The target is a dual specificity protein phosphatase from Paramecium, possibly a single domain of the full protein. The site is formed mostly by loops, with some helix and strand, and mixes aromatic side chains with charged ones.

The target sequence is: MLNHNIALVMSLDNEIKDKGNLFVGGWESIKLIKDQQINAVLSAVWFGCKSLDKNVEHLIIKAEDNPNYEMSKHFEESVKFINDNLKITNVLVHCAAGISRSVCLIIAYMIKIHKIKPQDALMKIQQNRKWANPNDGFKKQLEKYYNEVIEGVQ

The binder is a nanobody of 121 residues, which starts as: QVQLVESGGGVVQPGRSLRLSCAASGFTSDDYGMGWYRQAPGKQRELVASILSFLDDTNYADSVKGRFTISRDNSKNTMYLQMNSLKPEDTAVYYCAKDGRDPNGGYGTYWGQGTQVTVSS

The predicted pose of the binder on its target:
């Protein structure tokens, strides 16, 4: 059953206990952070975002959903935020609609940390959020990021 | 064709008011929010105010809280910014922006052309 307000992206790695779950959503997902025991939120929005409770780690990345916008400059900061907080809490990454910006940053995380190919990462997200689809410019930036990460492993 | 058209800018003395309008056309019924940005010469764009369509939530920059009010008229697909007690530091080009869906171009962030506001004595 599709959840329009929030979707589980992954329960991380069966071999790493006590890691949190990673979620994606649009604006409506903010209402669900307490219910999902989320204490870290990454907001990828062009507009302002209301302050969350002081107990919630909140990273705001001002980003437009435009193929020519350089989202890749945010990849390393976003990956670090997601990775560090998943060690201690459930994490939400959201944008306005939960279609493009937030999905892009989650794929960057999956590329860097789990070495997953961009298309495979997108297909995994689409299992619970079928309309997830970064714009074509973001997809190109994710392909470039993947190639850079793989070259660095060698 | 999606469009955002700003109007209502002008030159005013400090302490006076202006009301900006942003008319949106061509978008689908999906509505993920709108906002006003401003950019003074030589400075970066900064968010001034925003409104989330279906939650009717508003946000304001600290520099404009209590002086500016964002609102919308859904029957006219128009967003407004009421700017009271204007100060010289409010001088900027004001841009309307919207996250929305173009029927032919898909989901994205769209910008208007901007309207000049100048506050000087």
């Amino acid at each position: 059953m599709l959840n329009h307000n929030i979707a589980l992206v992954m329960s991380l790695d069966n071999e790493i206990k006590d890691k949190g779950n990673l979620f994606v959503g649009g604006w409506e997902s903010i209402k669900l952070i307490k219910d999902q025991q989320i204490n870290a939120v990454l907001s990828a929005v062009w507009f302002g975002c209301k302050s969350l409770d002081k107990n919630v780690e909140h990273l705001i990345i001002k980003a437009e959903d435009n193929p020519n916008y350089e989202m890749s400059k945010h990849f390393e900061e976003s990956v670090k935020f997601i990775n560090d907080n998943l060690k201690i809490t459930n994490v939400l990454v959201h944008c306005a609609a939960g279609i493009s910006r937030s999905v892009c940053l989650i794929i960057a995380y999956m590329i860097k940390i789990h070495k997953i190919k961009p298309q495979d990462a997108l297909m995994k997200i689409q299992q619970n959020r079928k309309w997830a689809n970064p714009n074509d410019g973001f997809k190109k930036q994710l392909e470039k990021y993947y190639n850079e990460v793989i070259e660095g492993v060698q | 064709q999606v469009q955002l058209v700003e109007s209502g800018g002008g030159v005013v003395q400090p302490g006076r008011s202006l009301r900006l309008s942003c008319a949106a056309s061509g978008f689908t019924s999906d509505d993920y929010g709108m906002g006003w940005y401003r950019q003074a010469p030589g400075k970066q764009r900064e968010l001034v105010a925003s409104i989330l369509s279906f939650l009717d939530d508003t946000n304001y920059a600290d520099s404009v809280k209590g002086r500016f009010t964002i609102s919308r008229d859904n029957s006219k697909n128009t967003m407004y910014l009421q700017m009271n007690s204007l100060k010289p530091e409010d001088t900027a080009v004001y841009y309307c922006a919207k996250d929305g869906r173009d029927p032919n171009g898909g989901y994205g962030t769209y910008w208007g052309q901007g309207t000049q506001v100048t506050v000087s004595s």

All structures and binding outcomes here are computed, and none is measured. Residues are numbered sequentially along each chain, without an antibody numbering scheme. Each candidate is made from the baseline, the best design so far, and compared with it.

Gain, loss or no change from Asp99Glu, which lengthens a CDR3 side chain that touches target Phe47 and Ala96 and forms a salt bridge with target Arg101? A predicted gain, and this candidate becomes the baseline. Glu99 keeps Phe47 and the salt bridge but leaves Ala96. Binder Tyr37 now reaches target Lys62 and binder Ser50 hydrogen-bonds to the Phe47 backbone, while binder Thr109 loses its packing against target Asp65. The extra methylene may preserve the charge pair while letting the neighbors settle more favorably.

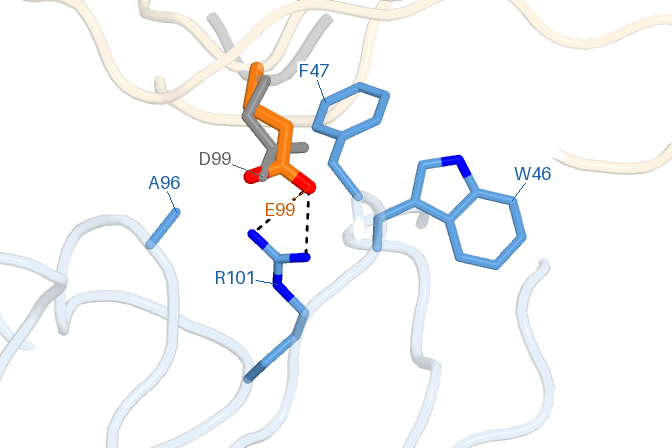
Asp99Glu with target Trp46, Phe47, Ala96 and Arg101, showing the old side chain in gray, the new one in orange and target residues in blue. Here and below, any dashes link polar atoms that lie close in one sampled model; the description keeps to bonds found in a majority of the models.

Does Thr109Ile strengthen or weaken the complex, given that this CDR3 threonine rests against target Glu64 and hydrogen-bonds to the backbone of target Asp65 through its hydroxyl and its own backbone? It is predicted to weaken it greatly. Ile109 meets target Trp46 instead, and the bonds to Asp65 disappear. Binder Tyr37 loses its hydrogen bond to Trp46 and its contact with target Lys62, and binder Leu47 leaves target Phe47. The hydroxyl probably helps align this whole face of the binder.

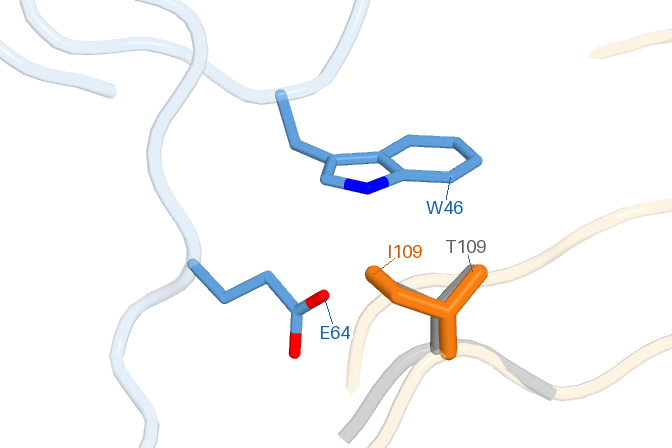
Thr109Ile with target Trp46 and Glu64, the old binder laid onto the new pose.

In CDR1, Tyr32 touches target Ala96 and Ala97 and makes a backbone hydrogen bond to target Trp27, while Ser50 in CDR2 touches and hydrogen-bonds to target Phe47. Does Tyr32Trp/Ser50Arg make a better binder? No, a far worse one in the prediction. The candidate cannot be placed reliably on the target, so its contacts are unknown. Both replacements add bulk, and either could crowd the interface.

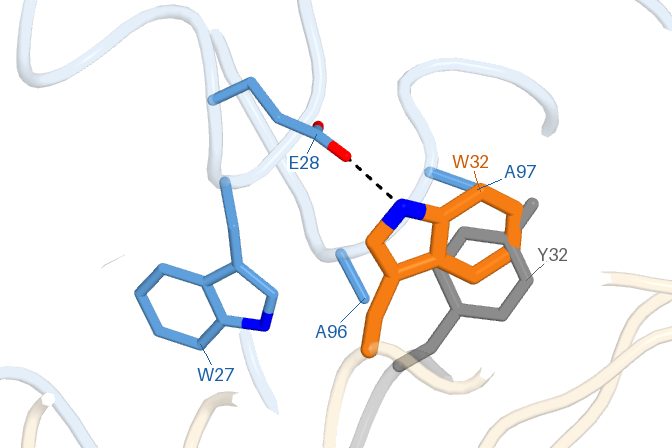
Tyr32Trp with target Trp27, Glu28, Ala96 and Ala97.

Phe54Ile/Thr109Arg replaces a CDR2 ring lying against target Trp27, Glu28 and Lys31, along with the threonine bonded to target Asp65. Is it better, worse or a tie? Much worse, as modelled, with no dependable binding geometry. Losing the threonine hydroxyl is a plausible cause, as with Thr109Ile, but the effect of Phe54Ile cannot be separated out.

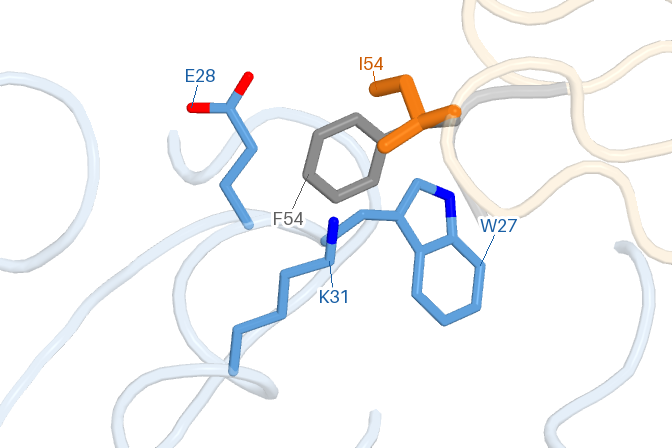
Phe54Ile with target Trp27, Glu28 and Lys31, the candidate laid onto the earlier design's pose.

Is Tyr32Arg/Asp57Ile tolerated without loss of affinity, when Tyr32 meets target Trp27, Ala96 and Ala97, and Asp57 in CDR2 lies against target Lys50? No, predicted affinity falls sharply, and the binder's placement becomes uncertain. Arginine may be ill suited to the small nonpolar alanines, and isoleucine removes a negative charge beside a lysine. Either change could be responsible.

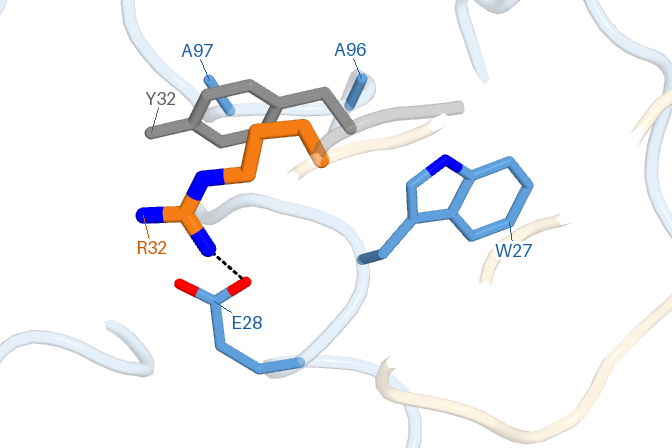
Tyr32Arg with target Trp27, Glu28, Ala96 and Ala97.

Gain, loss or no change from Gly35Ser, at a CDR1 position that only grazes target Phe47? A large computed loss, with no trustworthy arrangement of the complex. Glycine has no side chain, so its faint contact may conceal a need for empty space. Even serine could intrude on the room that Phe47 occupies or disturb the binder's own packing.

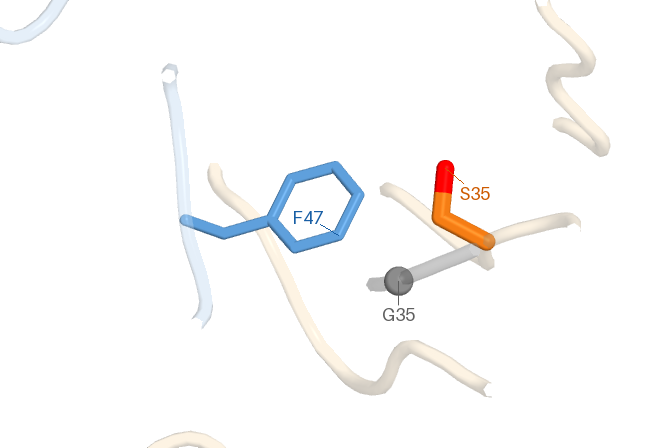
Gly35Ser with target Phe47.

Ser50Tyr/Arg101Phe changes the serine bonded to the backbone of target Phe47 and the binder's own Arg101, a CDR3 residue that brushes target Ile99. Does it strengthen or weaken the complex? It weakens the modelled complex considerably. Tyr50 touches target Phe47 and Gly48 without the hydrogen bond, and Phe101 lies against target Ala97 and Ile99. Meanwhile binder Tyr37 leaves target Lys62, binder Leu47 leaves Phe47, and the side chain of binder Thr109 loses its bond to target Asp65. The new rings seem to gain their contacts at the expense of the existing fit.

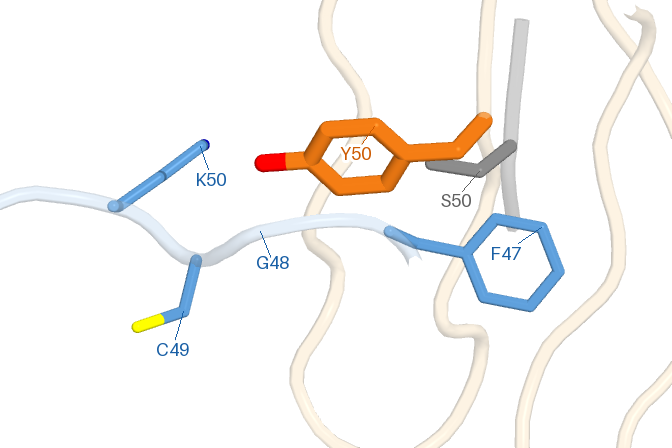
Ser50Tyr with target Phe47, Gly48, Cys49 and Lys50.

Does Ser50Val alone, a smaller change to the serine that hydrogen-bonds to target Phe47, make a better binder? No, it is predicted to be far worse, and no convincing pose emerges. Valine is branched and has no hydroxyl. Together with the arginine and tyrosine candidates, this suggests that the position needs a side chain both small and polar.

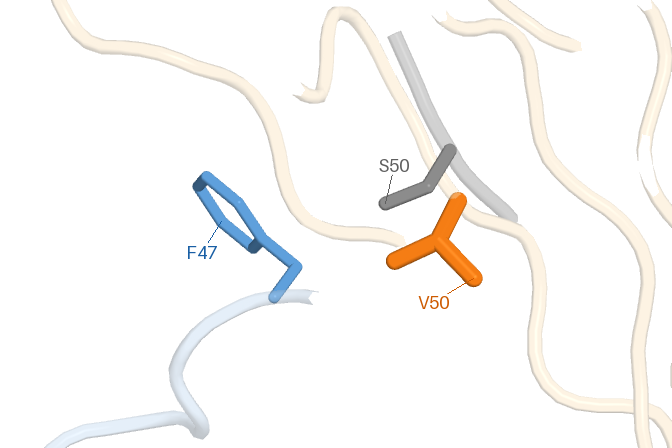
Ser50Val with target Phe47.

Better, worse or a tie for Lys98Tyr/Gly108Arg, where the original CDR3 residues make only glancing contact with target Phe47 and Asp65, respectively? Far worse by computation, with the binding mode unresolved. Such slight contacts do not explain the result. One possibility is that the lysine or the flexible glycine helps CDR3 take its shape.

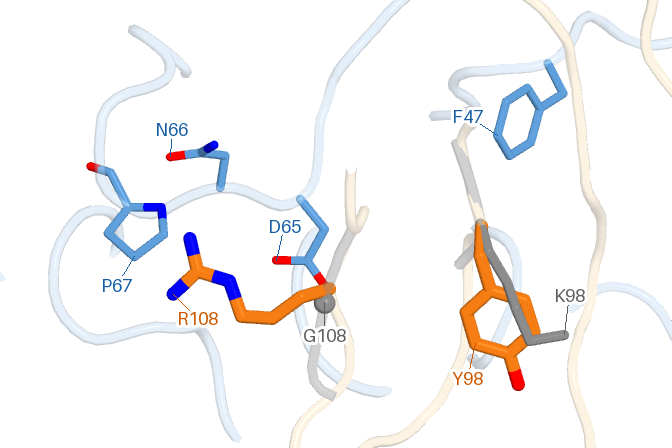
Lys98Tyr/Gly108Arg with target Phe47, Asp65, Asn66 and Pro67, the candidate laid onto the earlier design's pose.

Is Thr58Ile/Arg101Gln tolerated without loss of affinity, given that Thr58 in CDR2 has no consistent target contact and binder Arg101 only skims target Ile99? No, predicted affinity is lost, and the baseline still carries Asp99Glu alone. Ile58 likewise finds no steady partner, and Gln101 skims Ile99 as the arginine does. The contacts leave this loss unexplained.

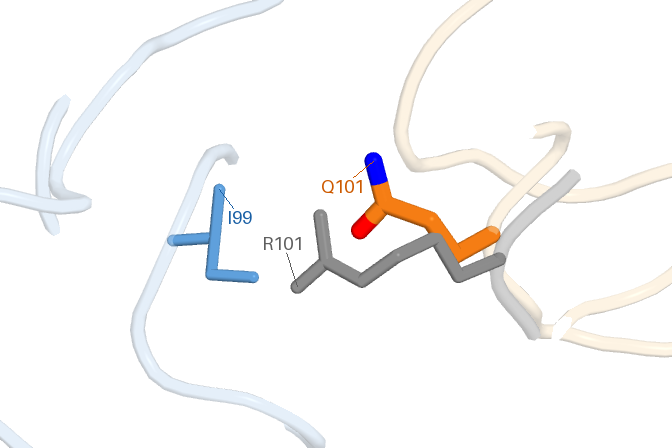
Binder replacement Arg101Gln with target Ile99.

Leu52Ile/Tyr107Phe alters a CDR2 leucine against target Trp27 and a CDR3 tyrosine that touches target Asp65, Ala97 and Ile99 and hydrogen-bonds to target Arg101. Gain, loss or no change? A computed gain, and both replacements join the baseline. Ile52 stays against Trp27, while Phe107 keeps only Ala97. Fewer contacts do not readily explain an improvement. Isoleucine might fit the tryptophan better, or the tyrosine hydroxyl might cost more to strip of water than its bond repays, but neither replacement is tested alone.

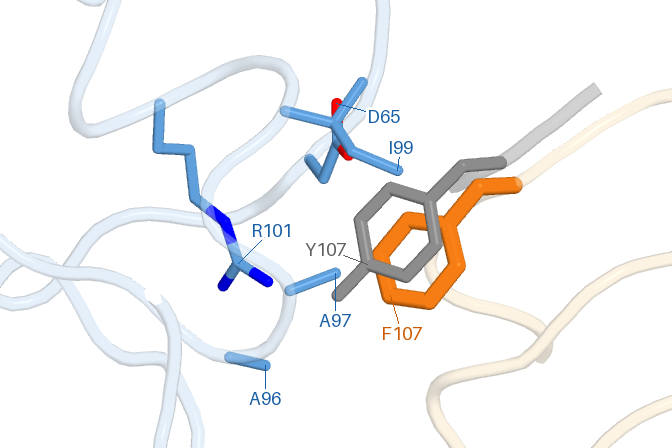
Tyr107Phe with target Asp65, Ala96, Ala97, Ile99 and Arg101.

Does Phe54Val/Asp57Glu strengthen or weaken the complex, when these CDR2 residues currently touch target Trp27 and Lys50, respectively? It is predicted to strengthen it, and the pair is carried forward. Val54 touches target Trp27 and Glu28 and makes a backbone hydrogen bond to target Lys31, while Glu57 remains against Lys50. The smaller valine may let the loop approach the helix, and the longer acid may reach the lysine more easily. The credit belongs to the pair.

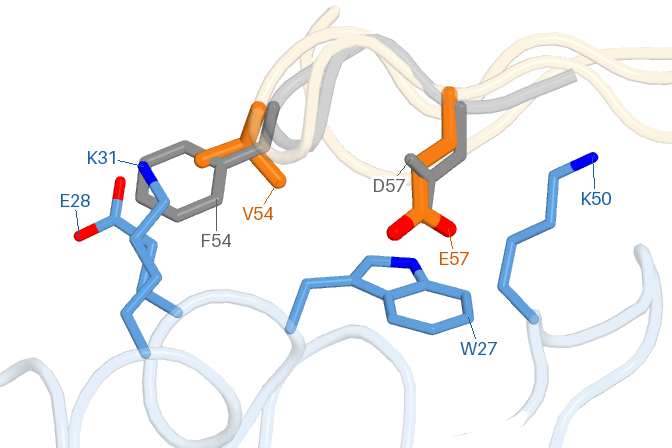
Phe54Val/Asp57Glu with target Trp27, Glu28, Lys31 and Lys50.

Does Ile52Lys/Glu57Asp make a better binder, replacing the isoleucine against target Trp27 and restoring the shorter acid against target Lys50? No, a much worse one is predicted. Both positions keep their partners, but binder Thr58 loses a backbone hydrogen bond to Lys50, and binder Asn59 loses its bond to the backbone of target Phe47. Since earlier baselines accommodate Asp57, a partly buried charge at position 52 is the likelier cause, though the shorter acid may contribute.

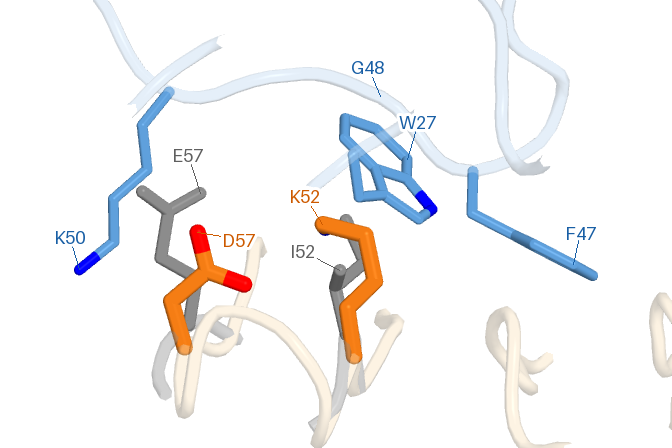
Ile52Lys/Glu57Asp with target Trp27, Phe47, Gly48 and Lys50.

Tyr32Asp/Leu55Gln replaces the tyrosine that meets target Trp27, Ala96 and Ala97, and a CDR2 leucine that rests on target Trp27 and Lys31. Is it better, worse or a tie? Far worse in the prediction, and the pose is too uncertain to read contacts from. Both replacements put polar groups against largely nonpolar surfaces, which probably sacrifices hydrophobic packing.

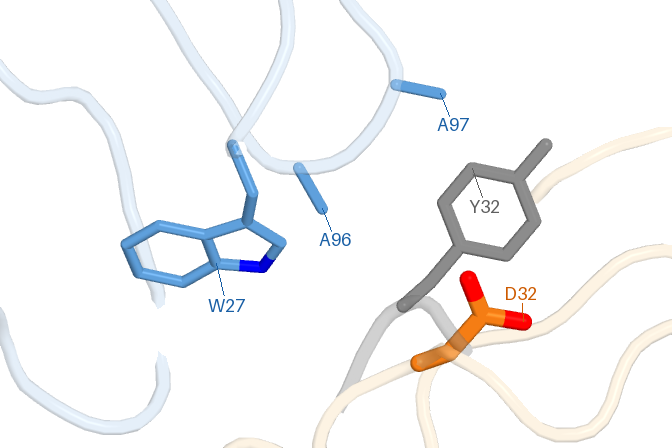
Tyr32Asp with target Trp27, Ala96 and Ala97.

Is Tyr32Pro alone tolerated without loss of affinity, at the residue that covers target Ala96 and Ala97 and makes a backbone hydrogen bond to target Trp27? No, affinity is expected to fall. Pro32 retains Ala96 but loses Ala97 and the hydrogen bond. Proline is shorter than tyrosine, constrains the backbone and lacks an amide hydrogen, which could account for these losses.

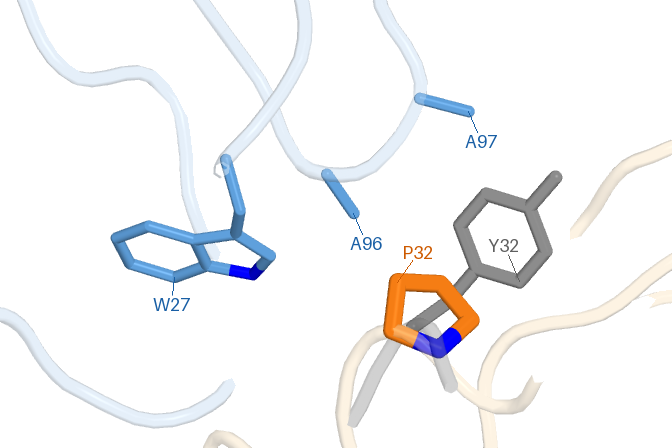
Tyr32Pro with target Trp27, Ala96 and Ala97.

Gain, loss or no change from Glu99Met, at the residue that touches target Phe47 and forms the salt bridge with target Arg101? A large predicted loss, leaving no reliable picture of the complex. Methionine has similar length but no charge. Both aspartate and glutamate support a bound pose, so the charge pair appears to be what matters most here.

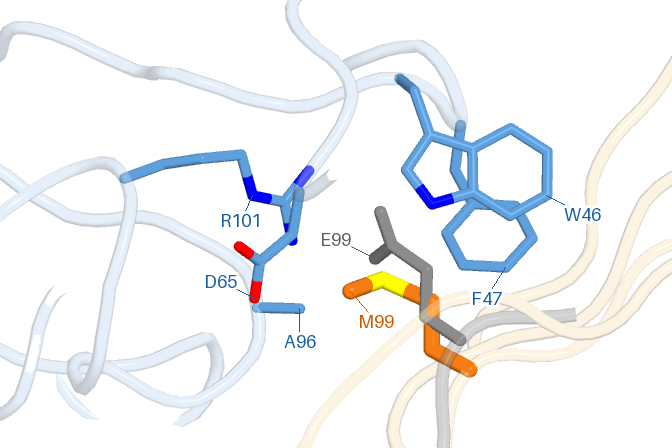
Glu99Met with target Trp46, Phe47, Asp65, Ala96 and Arg101.

Which design is best overall? It is Leu52Ile/Phe54Val/Asp57Glu/Asp99Glu/Tyr107Phe, which is predicted to bind far better than the starting nanobody and has a confidently modelled interface.

Its sequence is: QVQLVESGGGVVQPGRSLRLSCAASGFTSDDYGMGWYRQAPGKQRELVASIISVLDETNYADSVKGRFTISRDNSKNTMYLQMNSLKPEDTAVYYCAKEGRDPNGGFGTYWGQGTQVTVSS

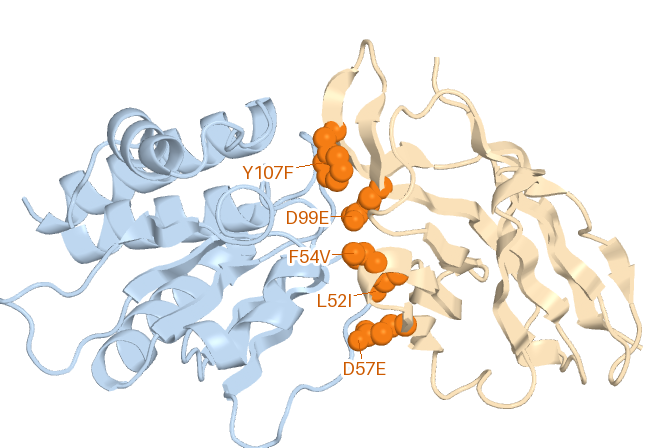
The whole final complex, with the target in pale blue, the binder in pale orange and the side chains that differ from the start as orange spheres.

What does this target want from a binder? The predictions favor an acid at binder position 99, preferably glutamate, to pair with target Arg101, and threonine at 109 to bond with the backbone of target Asp65. Around target Trp46 and Phe47, the favored design keeps binder Tyr37, Leu47, Ala97 and Trp111 for packing, Ser50 and Asn59 for hydrogen bonds, and Gly35, apparently for space.

Near target Trp27, the predictions favor aliphatic side chains at binder positions 52, 54 and 55, with Glu57 alongside facing target Lys50. Binder Tyr32 and Phe107 supply aromatic rings for the target's alanine patch. The preferences at 52, 54, 55, 57 and 107 rest on paired replacements and are less certain individually.

The predictions argue against adding bulk at binder positions 35 and 50, removing the charge at 99 or the hydroxyl at 109, and replacing Tyr32. They also suggest caution with polar side chains against target Trp27, and with positions that hardly contact the target. What they favor here is adjusting size and shape while keeping acids acidic and hydrophobic residues hydrophobic.